Nanobody mutations at the Hha interface

A tryptophan near the C-terminus is the most distinctive residue of this site on Hha, the hemolysin expression modulator of Enterobacterales. Around it lies a largely helical surface that mixes hydrophobic and charged side chains.

Target sequence: MNKLDWLLKLRQCQRIDTLEKIIEYHKYNETGASQDEAFYSAVDHRLAELTVGRNFDKVPASVWSLVK

Starting nanobody (VHH): QVQLVESGGGLVQAGGSLRLSCAASGFTDSVGIYGWYRQAPGKQRELVAAIRRYGTTIYGDSVKGRFTISRGNAKNTVYLQMNSLSVEDTAVYYCARTAGGDYSETDESDYEYWGQGTQVTVSS

A model of the two together, with the target as the first chain:
């Protein structure tokens, strides 16, 4: 799956605590042999969207400073 | 003013261990990727290890199993524990960070911020 595929799935998630559970589930199922750059890039993007309450095609640089 | 400051470098005997620290200050986000790079004399700079917000890590093939990257809980500090050192690990070690999220751990050009480096010298 590419980043966009992951992001569209993660957009079903409406809360940061739900997103954190999805991340933990993914870690549990990771074999350590594959790179998950697309997944974690999409997680960062969705965390930014949930933080400010709106979707982006590209997260603006100014929004990253709000992600705590 | 963002800043990355490495510490913990020095001279160590082969087979020994060393722990590097990177103190990050001035960053306002929590999603930046931290990487350790190294450059030996006459060689290209190479990725040693990287860590994301959620604790996921990657390692260069030559250090896998010997080095461990970690970050301090609630701290802006990243560590590199280096075990079983050999003379081939002699290099300047750099801490680096991306400018936010949605970057690649392995793409050196994604790392916008760099420390000054700390020398690690492994003697036989």

All structures and outcomes here are computed predictions, and none comes from an experiment. Residues are numbered sequentially along each chain, not by an antibody scheme.

At the start, the binder's CDR1 lies against that tryptophan, W64, and the target's last residues, V67 and K68. CDR2 covers target I23, Y40 and D44, while CDR3 reaches K3, E37 and S41. Each variant is made from and compared with the reference, the best design so far, and its mutations carry forward only if it becomes the new reference.

Variant 1. V31I enlarges a CDR1 valine that rests against target W64. Predicted binding is essentially unchanged. The isoleucine also reaches target D44 and V67, but binder D102 loses its backbone hydrogen bond to D44, so the gain and loss may cancel.

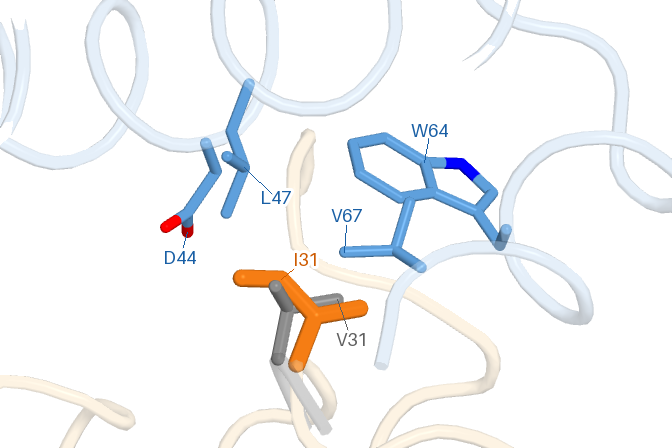
V31I, with the old side chain in gray, the new one in orange, and target D44, L47, W64 and V67 in blue. Throughout, dashed lines are the polar contacts of just the one model drawn; the discussion ignores those that don't recur across predictions.

Variant 2. A99G+E105R+T106S alters CDR3, where A99 has no stable contact, E105 sits near the like-charged target E37, and T106 hydrogen-bonds to E37. The variant ranks about level with the reference. Binder R105 and R52 both form salt bridges with E37, but the hydrogen bonds from positions 104 and 106 disappear, possibly offsetting the better charge match.

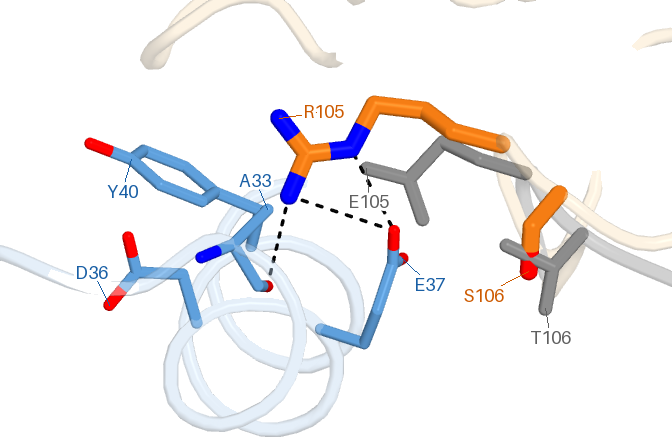
E105R and T106S near target A33, D36, E37 and Y40.

Variant 3. D29K reverses the charge of a CDR1 residue that only grazes target W64, S65 and V67. It ranks worse. The model cannot place the binder reliably, so repulsion from the nearby target K68 is only a possible cause.

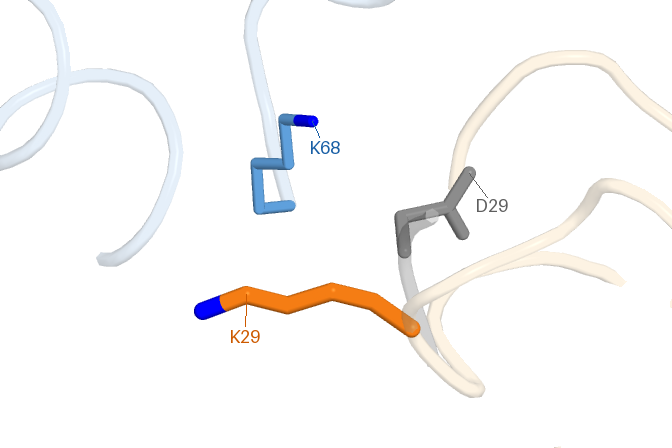
D29K near target K68, with the old binder laid onto the new pose.

Variant 4. G100I+G101K+E105N replaces the glutamate beside target E37 and two CDR3 glycines that skim W64, with G101 also close to D44. Predicted binding is weaker, and no dependable pose emerges. The loop may need the room or flexibility of a glycine, though the mutations cannot be judged separately.

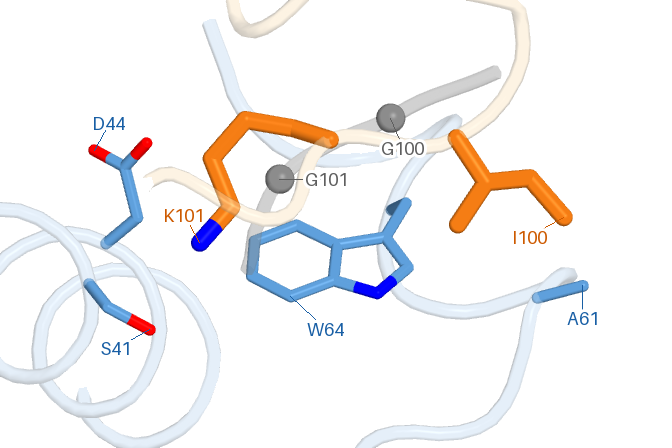
G100I and G101K with target S41, D44, A61 and W64.

Variant 5. V31W+R53Q+T106Y changes all three loops. Binder V31 touches target W64, R53 lies on L47 and hydrogen-bonds to the K68 backbone, and T106 bonds to E37. The combination underperforms in silico. Its pose is uncertain, and crowding by the new tryptophan or loss of the polar contacts could each be responsible.

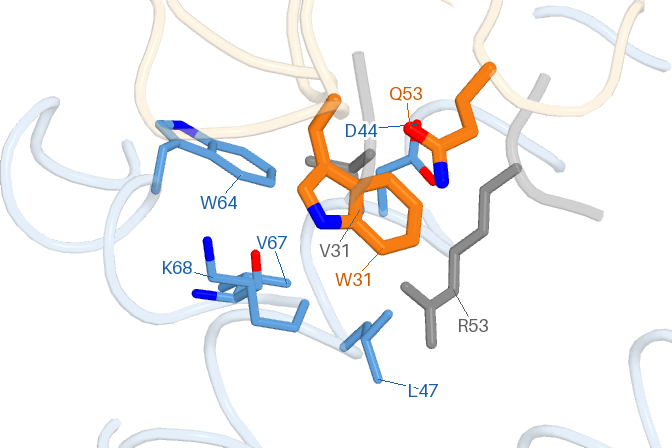
V31W and R53Q with target D44, L47, W64, V67 and K68.

Variant 6. S30I replaces a CDR1 serine that sits against target K68 and hydrogen-bonds to the backbone of V67 and K68. By the model, this variant is less likely to bind. No reliable contacts are available, but a small polar residue plausibly suits this stretch of backbone better than a branched hydrocarbon.

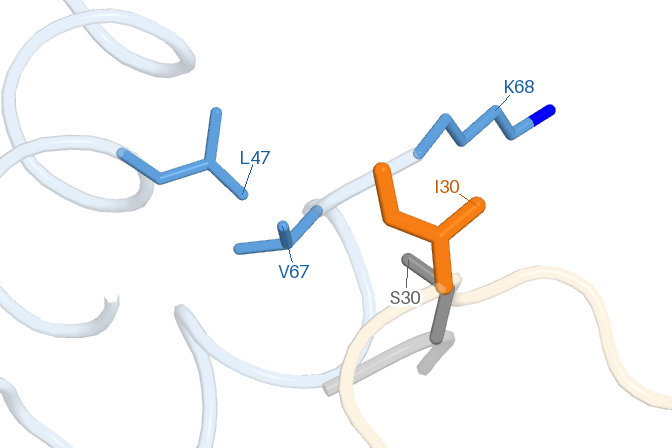
S30I beside target L47, V67 and K68.

Variant 7. R53I removes the CDR2 arginine that leans on target L47 and bonds to the K68 backbone. Predicted binding is reduced, and the binder's placement becomes unclear. Isoleucine offers hydrophobic surface but lacks arginine's reach and hydrogen-bond donors, which may be what this position needs.

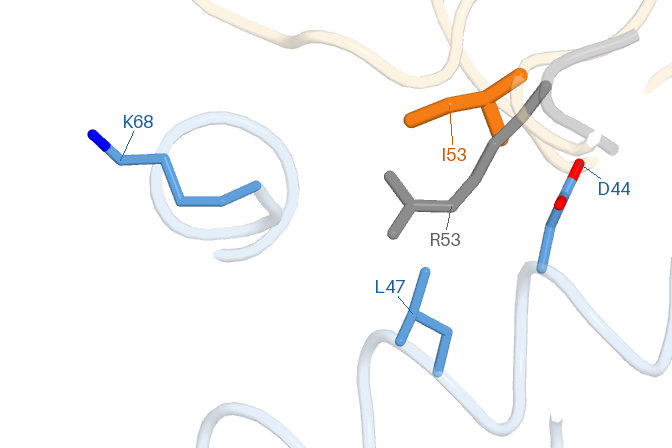
R53I with target D44, L47 and K68.

Variant 8. T56R+G101M+D102S spans CDR2 and CDR3. Binder T56 contacts target K27 and Y40, and G101 brushes D44 and W64. Binder D102 forms a salt bridge with K3, touches W64 and hydrogen-bonds to S41 and, through backbone, D44. The variant ranks worse. Without a trustworthy pose the cause is open, though added bulk at 56 or 101 is a candidate.

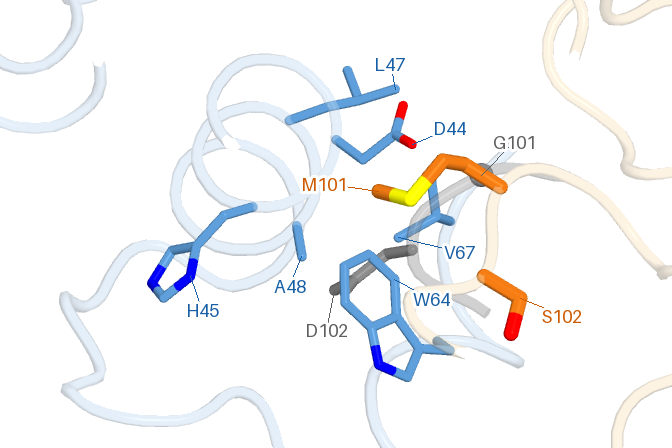
D102S and G101M near target D44, H45 and W64, with the old binder laid onto the new pose.

Variant 9. V31L puts leucine in place of the valine against target W64. Predicted binding is weaker, and the model settles on no clear arrangement. Since isoleucine is the same size and is tolerated, shape probably matters: valine and isoleucine branch at the beta carbon, whereas leucine and the tryptophan of variant 5 branch farther out.

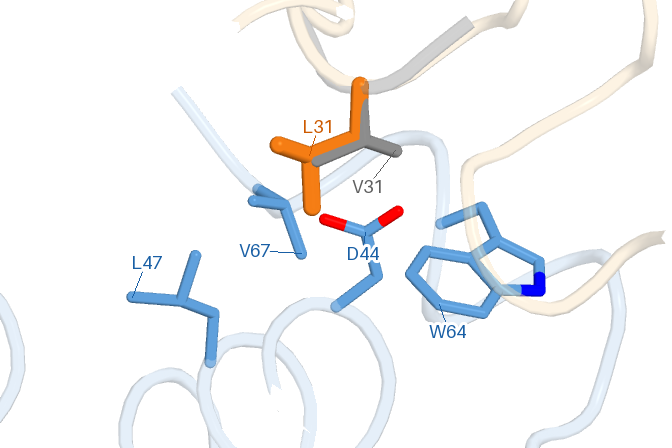
V31L among target D44, L47, W64 and V67.

Variant 10. R52S shortens a CDR2 arginine that lies against target Y40 and forms a salt bridge with D44. The ranking hardly moves. The serine makes no lasting contact, but binder R53 now pairs with D44 and Y54 hydrogen-bonds to it. These neighbors appear to compensate, even as Y54 leaves target I23 and K27.

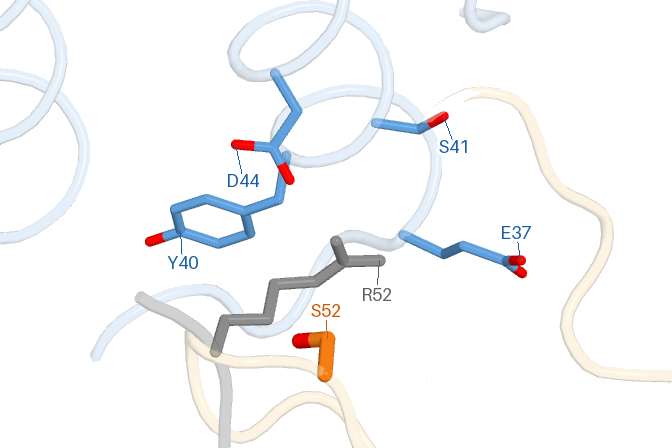
R52S with target E37, Y40, S41 and D44.

Variant 11. G55Q adds a side chain to a CDR2 glycine in marginal contact with target K27. Predicted binding stays about the same. The glutamine is just as loosely engaged, suggesting that it fits without adding anything useful.

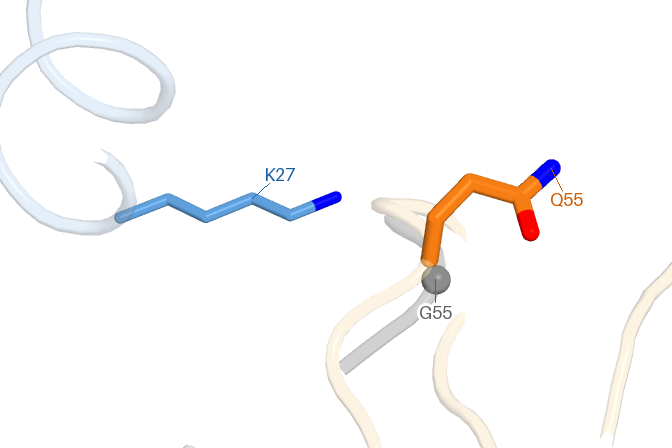
G55Q beside target K27.

Variant 12. G100F+E105L makes two CDR3 positions hydrophobic, the glycine skimming target W64 and the glutamate near E37. It ranks alongside the reference. F100 settles against target A61 and W64, while L105 touches E37 and makes a backbone hydrogen bond with it. The contacts do not explain why these additions bring no gain.

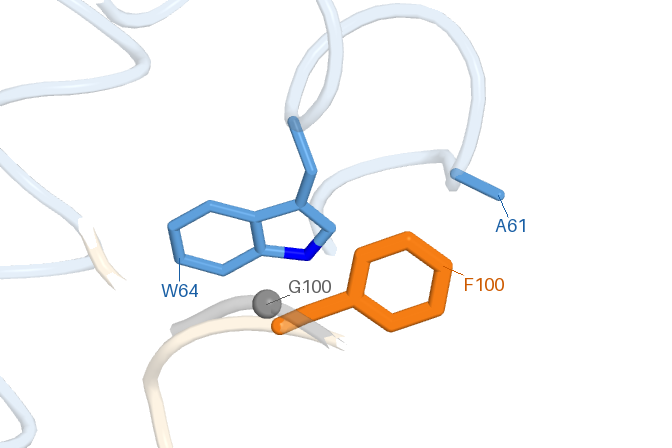
G100F with target A61 and W64.

Variant 13. E105R, on its own, reverses the charge of the glutamate facing target E37. Predicted binding is improved, and this becomes the reference. R105 lies against E37 with a salt bridge and a backbone hydrogen bond, binder R52 also pairs with E37, and T56 shifts from target Y40 toward E30. Turning repulsion into attraction is the likely benefit, one that A99G, T106S or both apparently mask in variant 2.

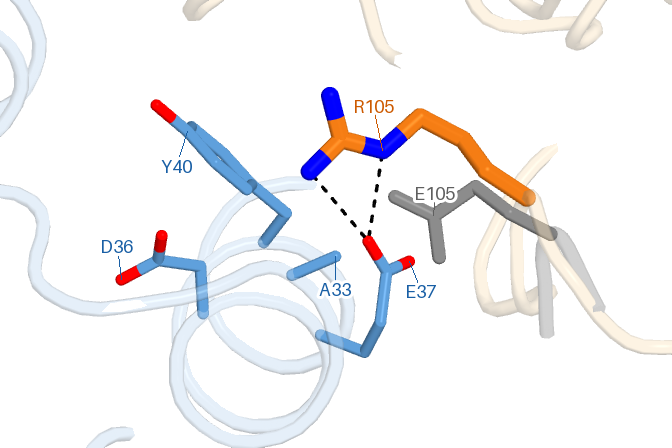
E105R near target A33, D36, E37 and Y40.

Variant 14. T56P+D102G replaces two well-connected residues. Binder T56 now touches target K27 and hydrogen-bonds to E30, while D102 pairs with K3, contacts W64 and bonds to S41 and D44. The variant ranks far better and takes over as the reference. P56 rests on target Y40, G102 makes backbone hydrogen bonds with S41 and D44, and binder Y54 gains a hydrogen bond to E20. Proline may steady CDR2 while glycine lets the CDR3 backbone fit the helix, but this pair alone cannot divide the credit.

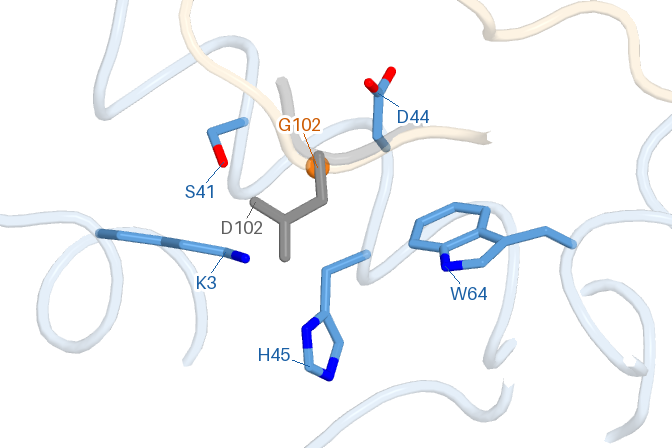
D102G with target K3, S41, D44, H45 and W64.

Variant 15. S30K+G101R puts long, positive side chains in place of the serine bonded to target V67 and K68 and the glycine grazing D44 and W64. Predicted binding is far weaker, with no credible pose. Every variant that enlarges either residue has lost ground, which suggests limited room, although only position 30 has been changed alone.

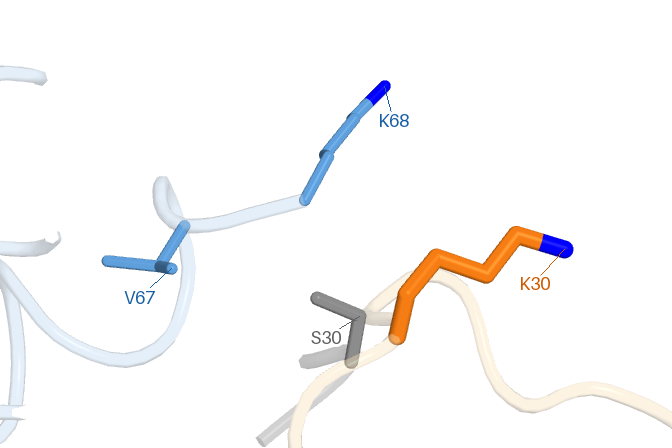
S30K beside target V67 and K68.

Variant 16. V31I+G102D enlarges the valine now touching target D44 and W64, and restores aspartate where the glycine backbone bonds to S41 and D44. It underperforms the reference in silico. I31 reaches target V67 and D102 regains the K3 salt bridge, but binder S30 and R52 lose hydrogen bonds to the target backbone. Because V31I alone was neutral, the aspartate is the likelier cause.

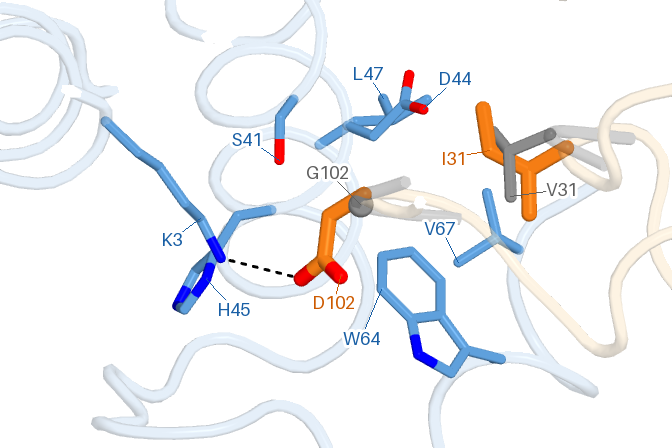
G102D and V31I with target K3, S41, D44, W64 and V67.

Variant 17. V31I+G55A+D110N changes the valine on target D44 and W64, a glycine now just reaching Y40, and a CDR3 aspartate with no persistent contact. Predicted binding is stronger, and all three mutations enter the reference. I31 adds target V67, A55 sits against Y40, and binder P56 and Y103 pick up S34 and S41 respectively, although T28 and S30 lose some hydrogen bonds to the target's tail. Closer hydrophobic packing may explain the gain, but so might the removal of a negative charge.

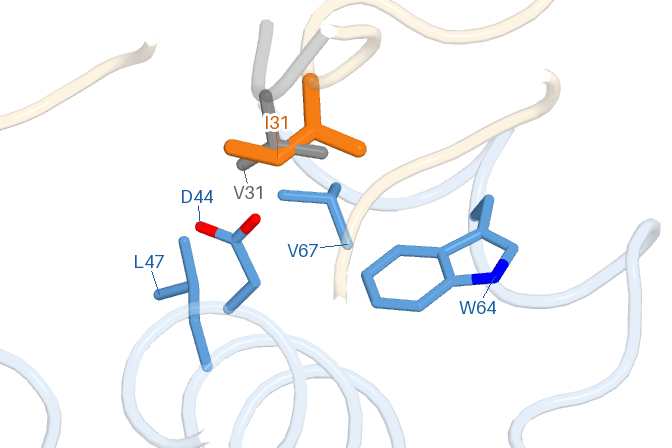
V31I among target D44, L47, W64 and V67.

Variant 18. G102D alone replaces the glycine whose backbone now bonds to target K3 and D44. The model finds it less likely to bind. The aspartate forms a salt bridge with K3 and touches H45 and W64, but the glycine's backbone bonds vanish, as does that from binder S104 to target S41. This isolates a preference for glycine over aspartate, perhaps because an acidic side chain near target D44 costs more than the salt bridge returns.

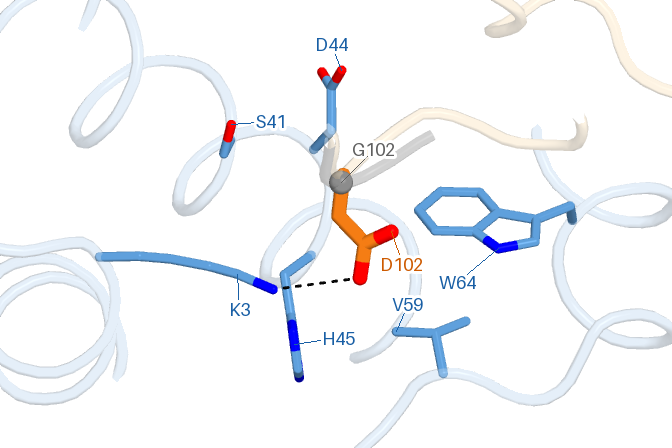
G102D with target K3, S41, D44, H45 and W64.

Variant 19. Y54V+R105L replaces the CDR2 tyrosine that hydrogen-bonds to target E20 and covers I23 and V43, along with the arginine paired with E37. It ranks far worse. V54 retains only I23, and L105 keeps its contact and backbone bond with E37 but has no salt bridge. Both losses plausibly contribute, in unknown shares.

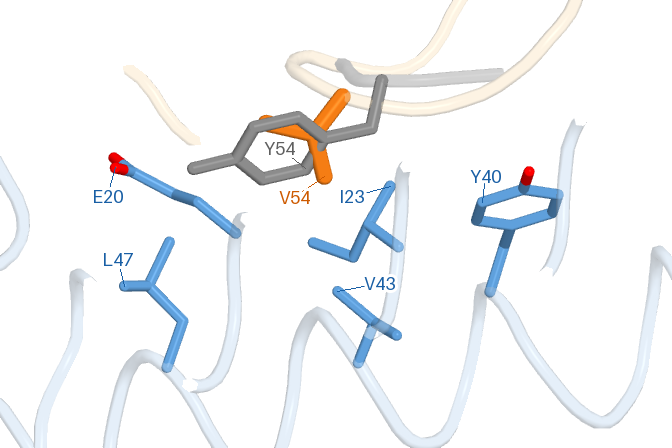
Y54V with target E20, I23, Y40, V43 and L47.

The best design overall is variant 17, which carries V31I+G55A+T56P+D102G+E105R+D110N. It ranks far better than the starting nanobody, and its interface is predicted with confidence.

Final sequence: QVQLVESGGGLVQAGGSLRLSCAASGFTDSIGIYGWYRQAPGKQRELVAAIRRYAPTIYGDSVKGRFTISRGNAKNTVYLQMNSLSVEDTAVYYCARTAGGGYSRTDESNYEYWGQGTQVTVSS

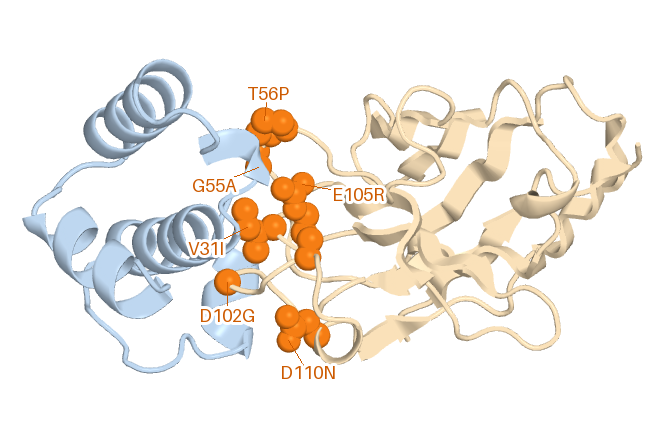
The whole final complex, with the target in pale blue, the binder in pale orange, and side chains that differ from the start as orange spheres.

In CDR3, the predictions favor arginine at 105, opposite target E37, and glycine at 102, where the backbone of residues 102 to 104 bonds to target K3, S41 and D44. Single mutations support both choices. In CDR1, they favor a small polar residue at 30 against the target's tail and a beta-branched hydrophobe at 31 against W64.

In CDR2, the favored design keeps arginine at 53 to reach the target K68 backbone and tyrosine at 54 across E20, I23 and V43. Compact alanine and proline at 55 and 56 cover target Y40, though support for the choices at 54 to 56 comes only from combined mutations. Binder R52 bridges target E37 and D44, yet serine is tolerated there in the starting design.

The predictions argue against acidic residues at binder positions 102 and 105, lysine at 29, bulk at 30, leucine at 31 and isoleucine at 53, and less certainly against large side chains at 101. Extra contacts alone do not ensure stronger predicted binding: this surface appears to reward matched charge and a close backbone fit.